Side chains at the interface of a nanobody and a DUF3293 protein

The target, a DUF3293 domain-containing protein from Acidithiobacillus: MDSVYRNSHYLIPGQLNLHIGGPAYGVRAAIITAWNPQSEPLSPWQNRIRQRRLVRLLDANGYRFLRSCCGVDAWWEESLMVFTMNESAAVKLARQFGQKAFVYLDGRRVWLVYV

The starting nanobody: QVQLQESGGGLVQPGGSLRLSCAASGRSISSDNISWFRQAPGKEREFVATAEGGGRWTFYADSVQGRFTVSRDNAKNTVYLQMNSLKPEDTAVYYCAIMNGFGFLISFGYWGQGTQVTVSS

In silico complex, binder last:
Amino acid sequence: MDSVYRNSHYLIPGQLNLHIGGPAYGVRAAIITAWNPQSEPLSPWQNRIRQRRLVRLLDANGYRFLRSCCGVDAWWEESLMVFTMNESAAVKLARQFGQKAFVYLDGRRVWLVYV
Amino acid sequence: QVQLQESGGGLVQPGGSLRLSCAASGRSISSDNISWFRQAPGKEREFVATAEGGGRWTFYADSVQGRFTVSRDNAKNTVYLQMNSLKPEDTAVYYCAIMNGFGFLISFGYWGQGTQVTVSS
Repeated sequence: MDSVYRNSHYLIPGQLNLHIGGPAYGVRAAIITAWNPQSEPLSPWQNRIRQRRLVRLLDANGYRFLRSCCGVDAWWEESLMVFTMNESAAVKLARQFGQKAFVYLDGRRVWLVYV
Repeated sequence: QVQLQESGGGLVQPGGSLRLSCAASGRSISSDNISWFRQAPGKEREFVATAEGGGRWTFYADSVQGRFTVSRDNAKNTVYLQMNSLKPEDTAVYYCAIMNGFGFLISFGYWGQGTQVTVSS
């Protein structure tokens, strides 16, 4: 399973694409989503409500973030790339939103972190 | 289909300033996260700064915080990197890129030609 994700790619000129085990380009951040808890699909409306709640929590705690997408092939989820969030804080948020894993950039490498 | 073109590099003395441009064609980049990266000889490419697509935030690597400013001019479809108080360690080729999508992909990110910045005493 992991090899399928690691070997799939899209070529988009001028767009940064991160992959598990690849370089983080000096970026320290966590990529977190509220979509589809436990990897079970929800409706677009349910996912929108959950994502808005995540945004409100990030705002309330003073985090700054980028809106992004994360996925492979036909499966894409809206996500938030939260700059300077440490791994333990990201684990707590991922658990709070029922996520099985999140992506963590430690400045050197891109990690898939299971919670 | 978007194309990005970097310009504005050059040779400057330490303490000097330069402004780099990232001009887009093909479509509007007014809602895209536009990031600057740089690569010095013998080093890995590294993040420098991002102009967030909604215009709410800018992000900077620790090494450039307080010296570099990223800004956006949507009328010109262009993002700028103002570099002040330049140091020899800022010497690199500077690239701009769209930073909207992250996937679990093996990707050959397409980088433009970049623009050379050389800071020497």

In the starting complex, the binder's CDR1 and CDR2 lay against the target strand from R64 to R67. CDR3 reached target L16, L18, M81 and the stretch from C69 to V72, while the framework met L16, Y25, V27 and F83. Residues are numbered sequentially along each chain, not by an antibody scheme.

All structures were computed, and every statement about binding rests on a prediction, not a measurement. Each variant carried substitutions in the best binder so far, the incumbent, and was compared with it.

1. N33->T changed a CDR1 asparagine that lay against target L66 and hydrogen-bonded to the backbone of R67. The result was a large predicted loss, and the binder could no longer be placed reliably. The shorter, branched threonine may have fitted the strand poorly, but no new contacts could be read.

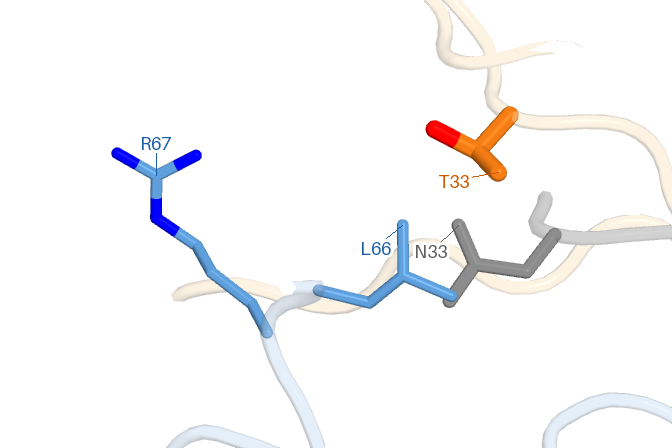
N33->T beside target L66 and R67, with the old side chain gray, the new one orange and target residues blue. In every panel, a dashed line is a polar contact in that particular model; the discussion ignores those that don't recur across predictions.

2. F59->W/F102->M replaced two phenylalanines. F59 in CDR2 rested on target R64, F65, L66 and F83, while F102 in CDR3 touched target L18 and made backbone hydrogen bonds with C69 and G71. This variant was far less likely to bind, by the model. Its pose was uncertain, and neither substitution could be blamed alone.

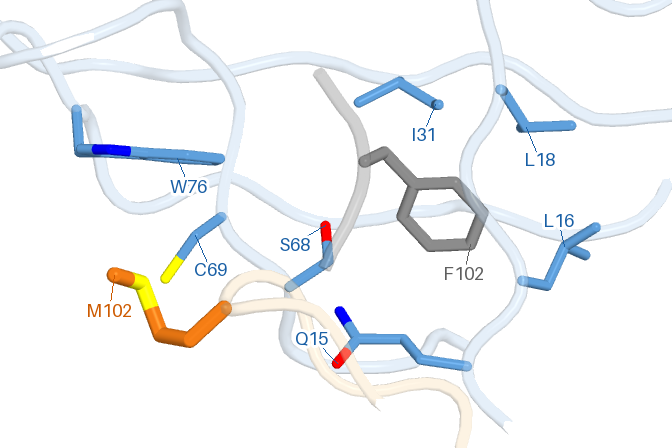
F102->M, laid onto the incumbent's pose, near target L18, C69 and W76.

3. G103->L added a side chain where CDR3 only grazed target L18, G71 and W76. The ranking was essentially unchanged, and the incumbent stayed. Leucine touched target S8 and H9 and formed a backbone hydrogen bond with L18, so there was evidently room here, though these contacts brought no net benefit.

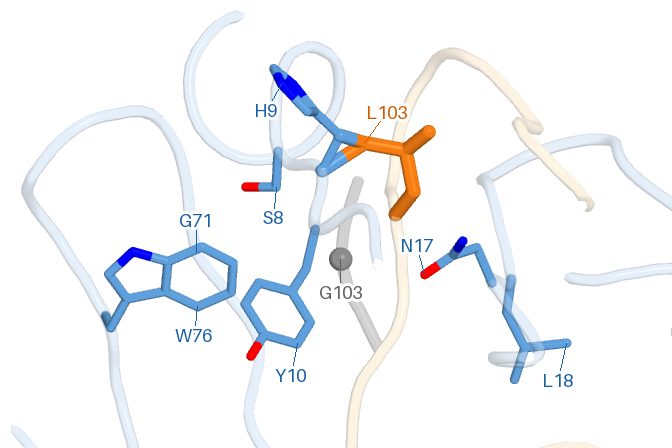
G103->L among target S8, H9, L18, G71 and W76.

4. R56->Y removed a CDR2 positive charge that sat close to another, target R67. It ranked far lower, with no dependable pose. Relieving repulsion would ordinarily help, so the known contacts did not explain this result.

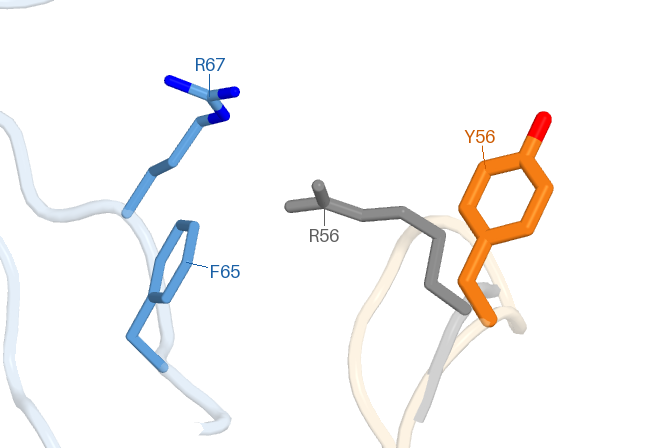
R56->Y near target F65 and R67.

5. F59->Q put a polar amide in place of the ring lying on target R64, F65, L66 and F83. The variant was a poorer predicted binder. Glutamine hydrogen-bonded to R64 and still touched F83, but the binder shifted, and its F37 and R45 left target Y25. A hydrogen bond apparently could not replace the ring's broad cover of a largely hydrophobic patch.

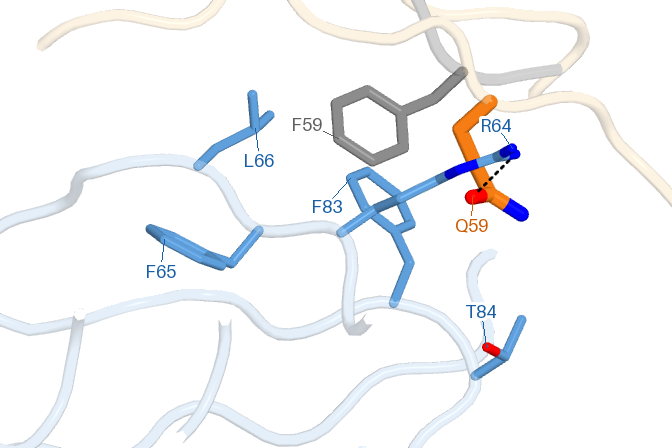
F59->Q beside target R64, F65, L66 and F83.

6. G103->R returned to the glycine that skimmed target L18, G71 and W76. It was predicted to improve binding and became the incumbent. Arginine formed a salt bridge with target E77, and in a shifted pose binder F104 reached target Y5, while binder I106 met L18 and I31. Since leucine had made no difference, arginine's charge and reach probably mattered more than filling space.

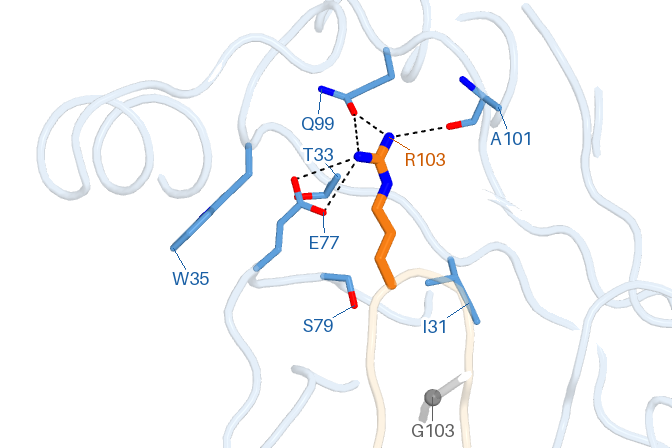
G103->R, with the old binder laid onto the new pose, near target T33, E77 and Q99.

7. F104->P replaced the CDR3 ring that now lay on target Y5 and V103. The variant ranked lower. Proline made no lasting contact, the pose moved, and binder R103 lost its salt bridge to target E77. Losing the aromatic surface and constraining the backbone could both have contributed.

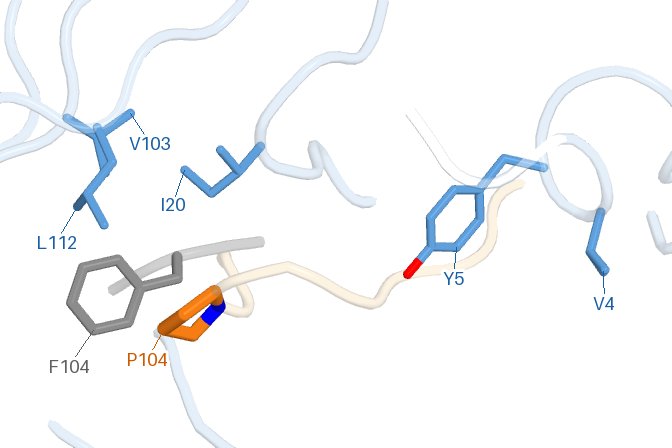
F104->P near target Y5, I20, V103 and L112.

8. L105->I exchanged isomers at a CDR3 position touching target S8, N17 and H19. Even so modest a change was predicted to impair binding. Isoleucine held no steady contact, and as the binder shifted, its F104 left target V103 and its I106 left target I31. Branching next to the backbone may have disturbed the loop's shape.

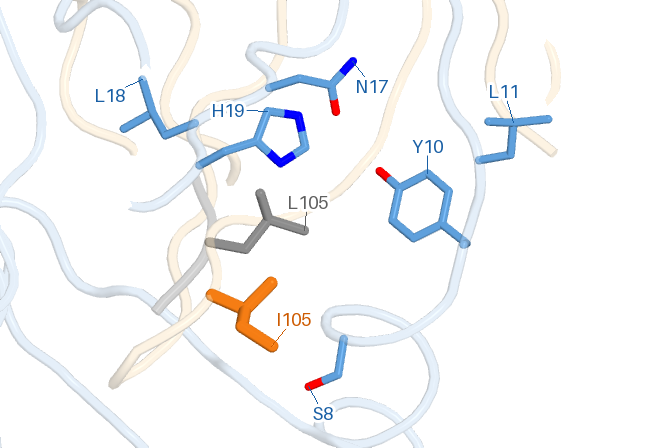
L105->I near target S8, N17 and H19.

9. R56->E/Y110->M altered two binder residues that had no persistent target contact in the incumbent. A large predicted loss followed. Neither new residue engaged the target, so contacts offered no explanation. Glutamate might have been repelled by nearby target D59, but its effect could not be separated from that of methionine.

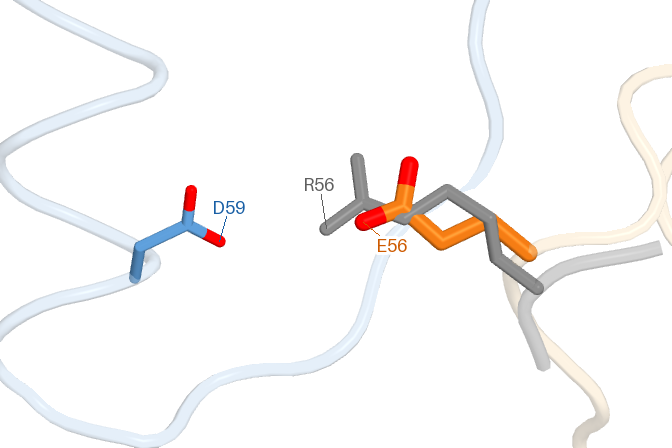
R56->E near target D59.

10. D32->E/G101->R changed a CDR1 aspartate with no stable contact and a CDR3 glycine that brushed target S68 and C69. By the model, this variant was less likely to bind. E32 stayed free, R101 only grazed target R67, S68 and C69, and the shifted binder lost the contact of its M99 with target M81. A positive charge beside R67 may have been unfavorable, although neither substitution was tested alone.

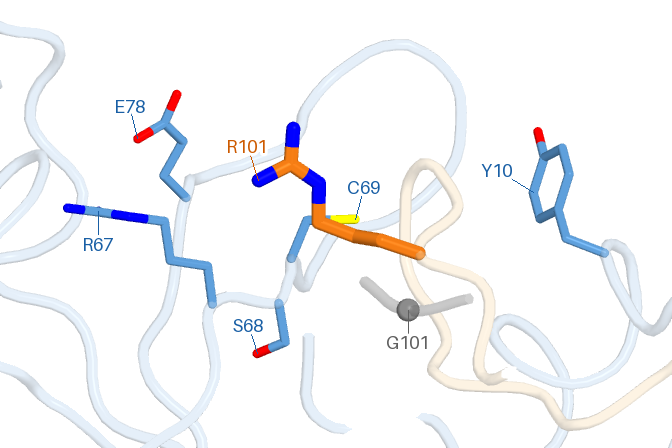
G101->R beside target R67, S68 and C69.

11. F104->P/I106->L altered both the ring on target Y5 and V103 and an isoleucine that touched L18, I31 and M81 and shared a backbone hydrogen bond with L18. The pair ranked lower. Neither replacement kept a steady contact, and the pose shifted away from the salt bridge to target E77. Proline alone had already brought a predicted loss, so leucine's part remained unknown.

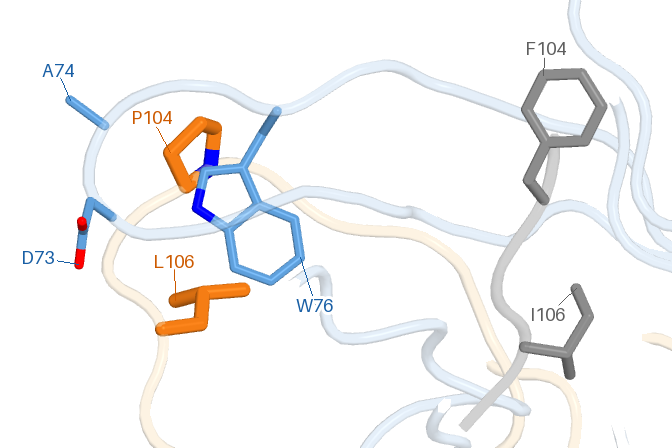
F104->P/I106->L, with the old binder laid onto the new pose, near target D73, A74 and W76.

12. F108->Q replaced a CDR3 residue that leaned on target L18 and made a backbone hydrogen bond with L16. Predicted binding was about level, and the incumbent was retained. Glutamine merely brushed target L11, N17 and H19. The shifted pose gave up the salt bridge from binder R103 to target E77 but gained one from binder R56 to target D59, along with framework contact at Y25, so the changes may have cancelled.

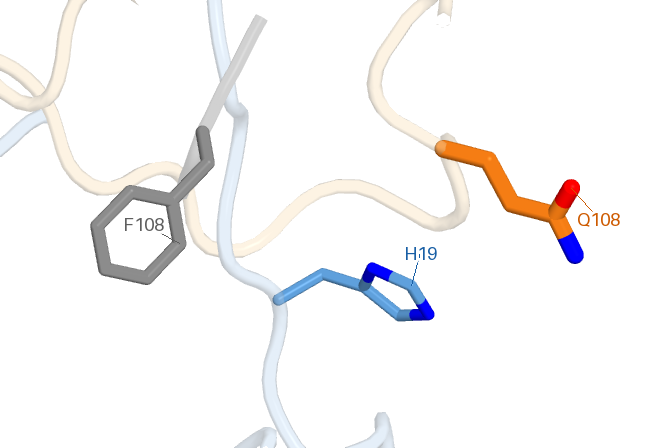
F108->Q, with the old binder laid onto the new pose, near target H19.

13. G101->L placed a hydrophobic side chain on the glycine that lightly touched target S68 and C69. This was a predicted gain, and the variant took over as incumbent. Leucine settled against target I31, R67, S68, L80 and M81, probably burying nonpolar surface that glycine had left open. Binder N33 lost its hydrogen bond to the target R67 backbone, which suggested that this bond was dispensable here.

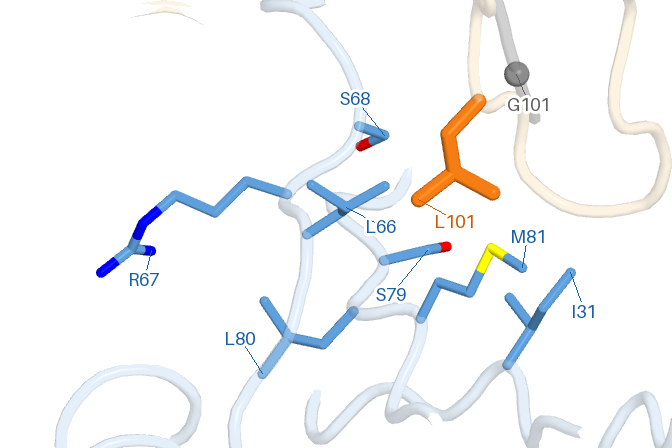
G101->L among target I31, R67, S68, L80 and M81.

14. S107->E lengthened and charged a CDR3 serine that hydrogen-bonded to target Q15 and N17. The variant was a much poorer predicted binder. Glutamate made only glancing contact with Q15, L16 and N17, and both hydrogen bonds disappeared. The small hydroxyl probably fitted where a long carboxylate could not.

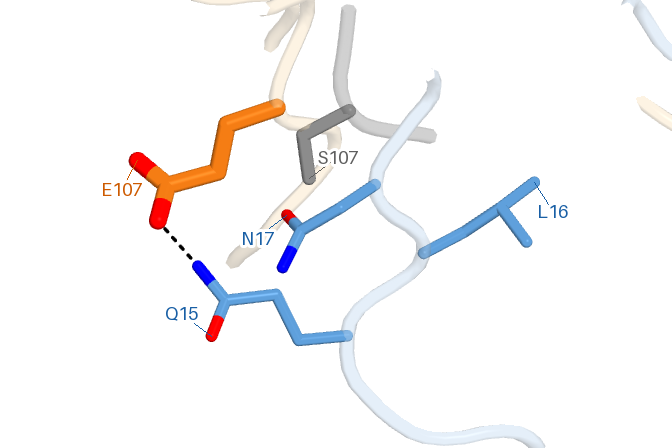
S107->E beside target Q15, L16 and N17.

15. L101->V/G109->D shortened the leucine lying on target I31, R67, S68, L80 and M81 and replaced a glycine that skimmed Q15. The pair ranked higher and was carried forward. Valine touched target L66, S68 and M81 and made a backbone hydrogen bond with C69, perhaps because its smaller size let the chains approach. Aspartate lay against target Q15 and hydrogen-bonded to it. This comparison alone could credit neither substitution.

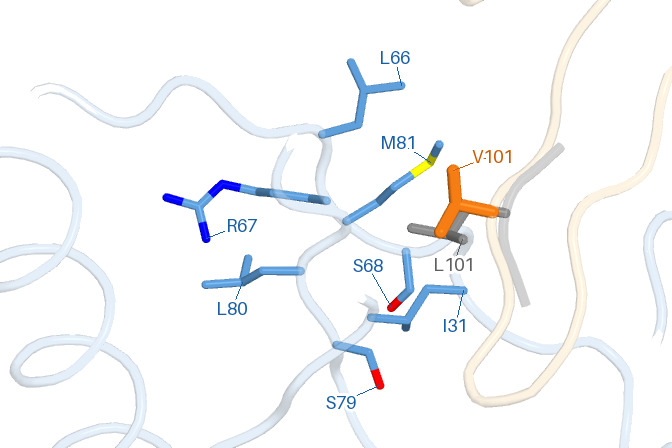
L101->V among target I31, L66, S68 and M81.

16. F102->V reduced the CDR3 ring resting on target C69. Binding became less likely, by the model. Valine touched target W76 instead, while neighboring binder V101 lost hold of target L66 and S68. The ring may have helped seat this part of the loop.

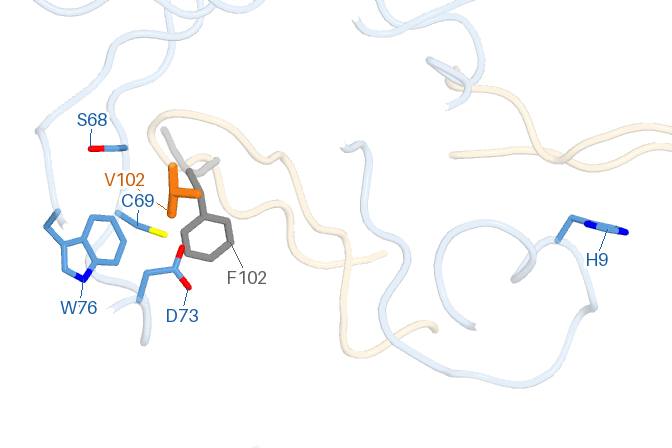
F102->V near target S68, C69 and W76.

17. D109->G removed the aspartate that contacted and hydrogen-bonded to target Q15. The model saw no clear difference, so D109 stayed. Glycine made no lasting contact, while binder L105 regained target H19. Because this reversal left L101->V on its own, valine probably accounted for most of the predicted gain in variant 15.

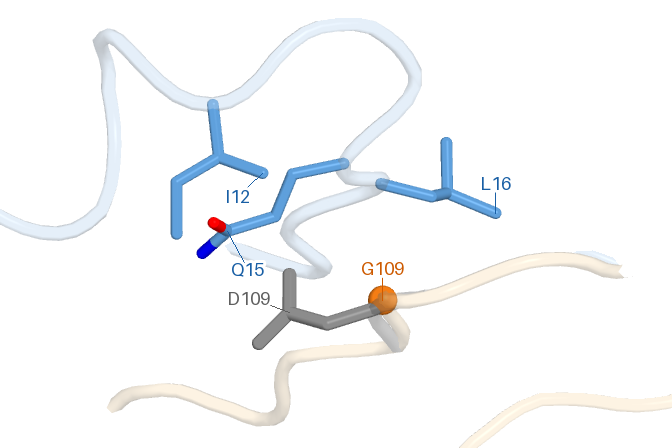
D109->G near target I12, Q15 and L16.

The best design overall was variant 15, which differed from the start by G101->V/G103->R/G109->D. It ranked far higher than the starting nanobody, and its interface was predicted with confidence.

Its sequence: QVQLQESGGGLVQPGGSLRLSCAASGRSISSDNISWFRQAPGKEREFVATAEGGGRWTFYADSVQGRFTVSRDNAKNTVYLQMNSLKPEDTAVYYCAIMNVFRFLISFDYWGQGTQVTVSS

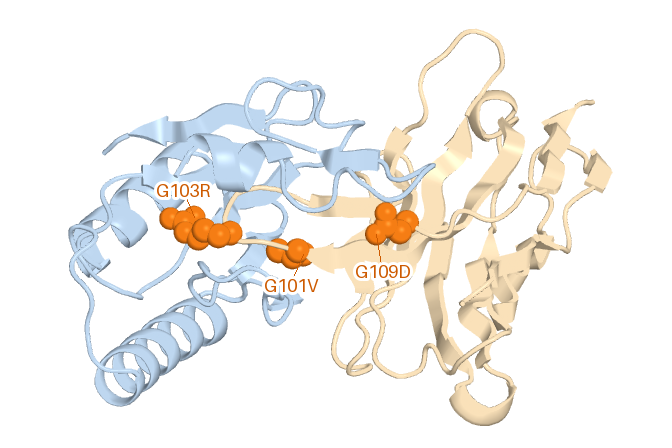
The final complex, with the target pale blue, the binder pale orange and the side chains that differ from the start as orange spheres.

The predictions favored a CDR3 that combined hydrophobic packing with a well-placed charge. They preferred a compact nonpolar side chain at binder position 101, against target L66, S68 and M81, and arginine at 103, facing target E77. Phenylalanine suited binder 102, on target C69, and 104, on target Y5, I20, V103 and L112. Leucine was preferred at binder 105, and a small polar serine at 107, beside target Q15. Binder I106 and F108 made backbone hydrogen bonds with the target strand at L18 and L16, although positions 108 and 109 each tolerated a replacement.

Outside CDR3, the predictions favored phenylalanine at binder 59, covering target R64 to L66 and F83, and keeping N33 and R56, the latter finally paired with target D59. They argued against threonine at binder 33, tyrosine at 56, glutamine at 59, valine at 102, proline at 104, isoleucine at 105 and glutamate at 107.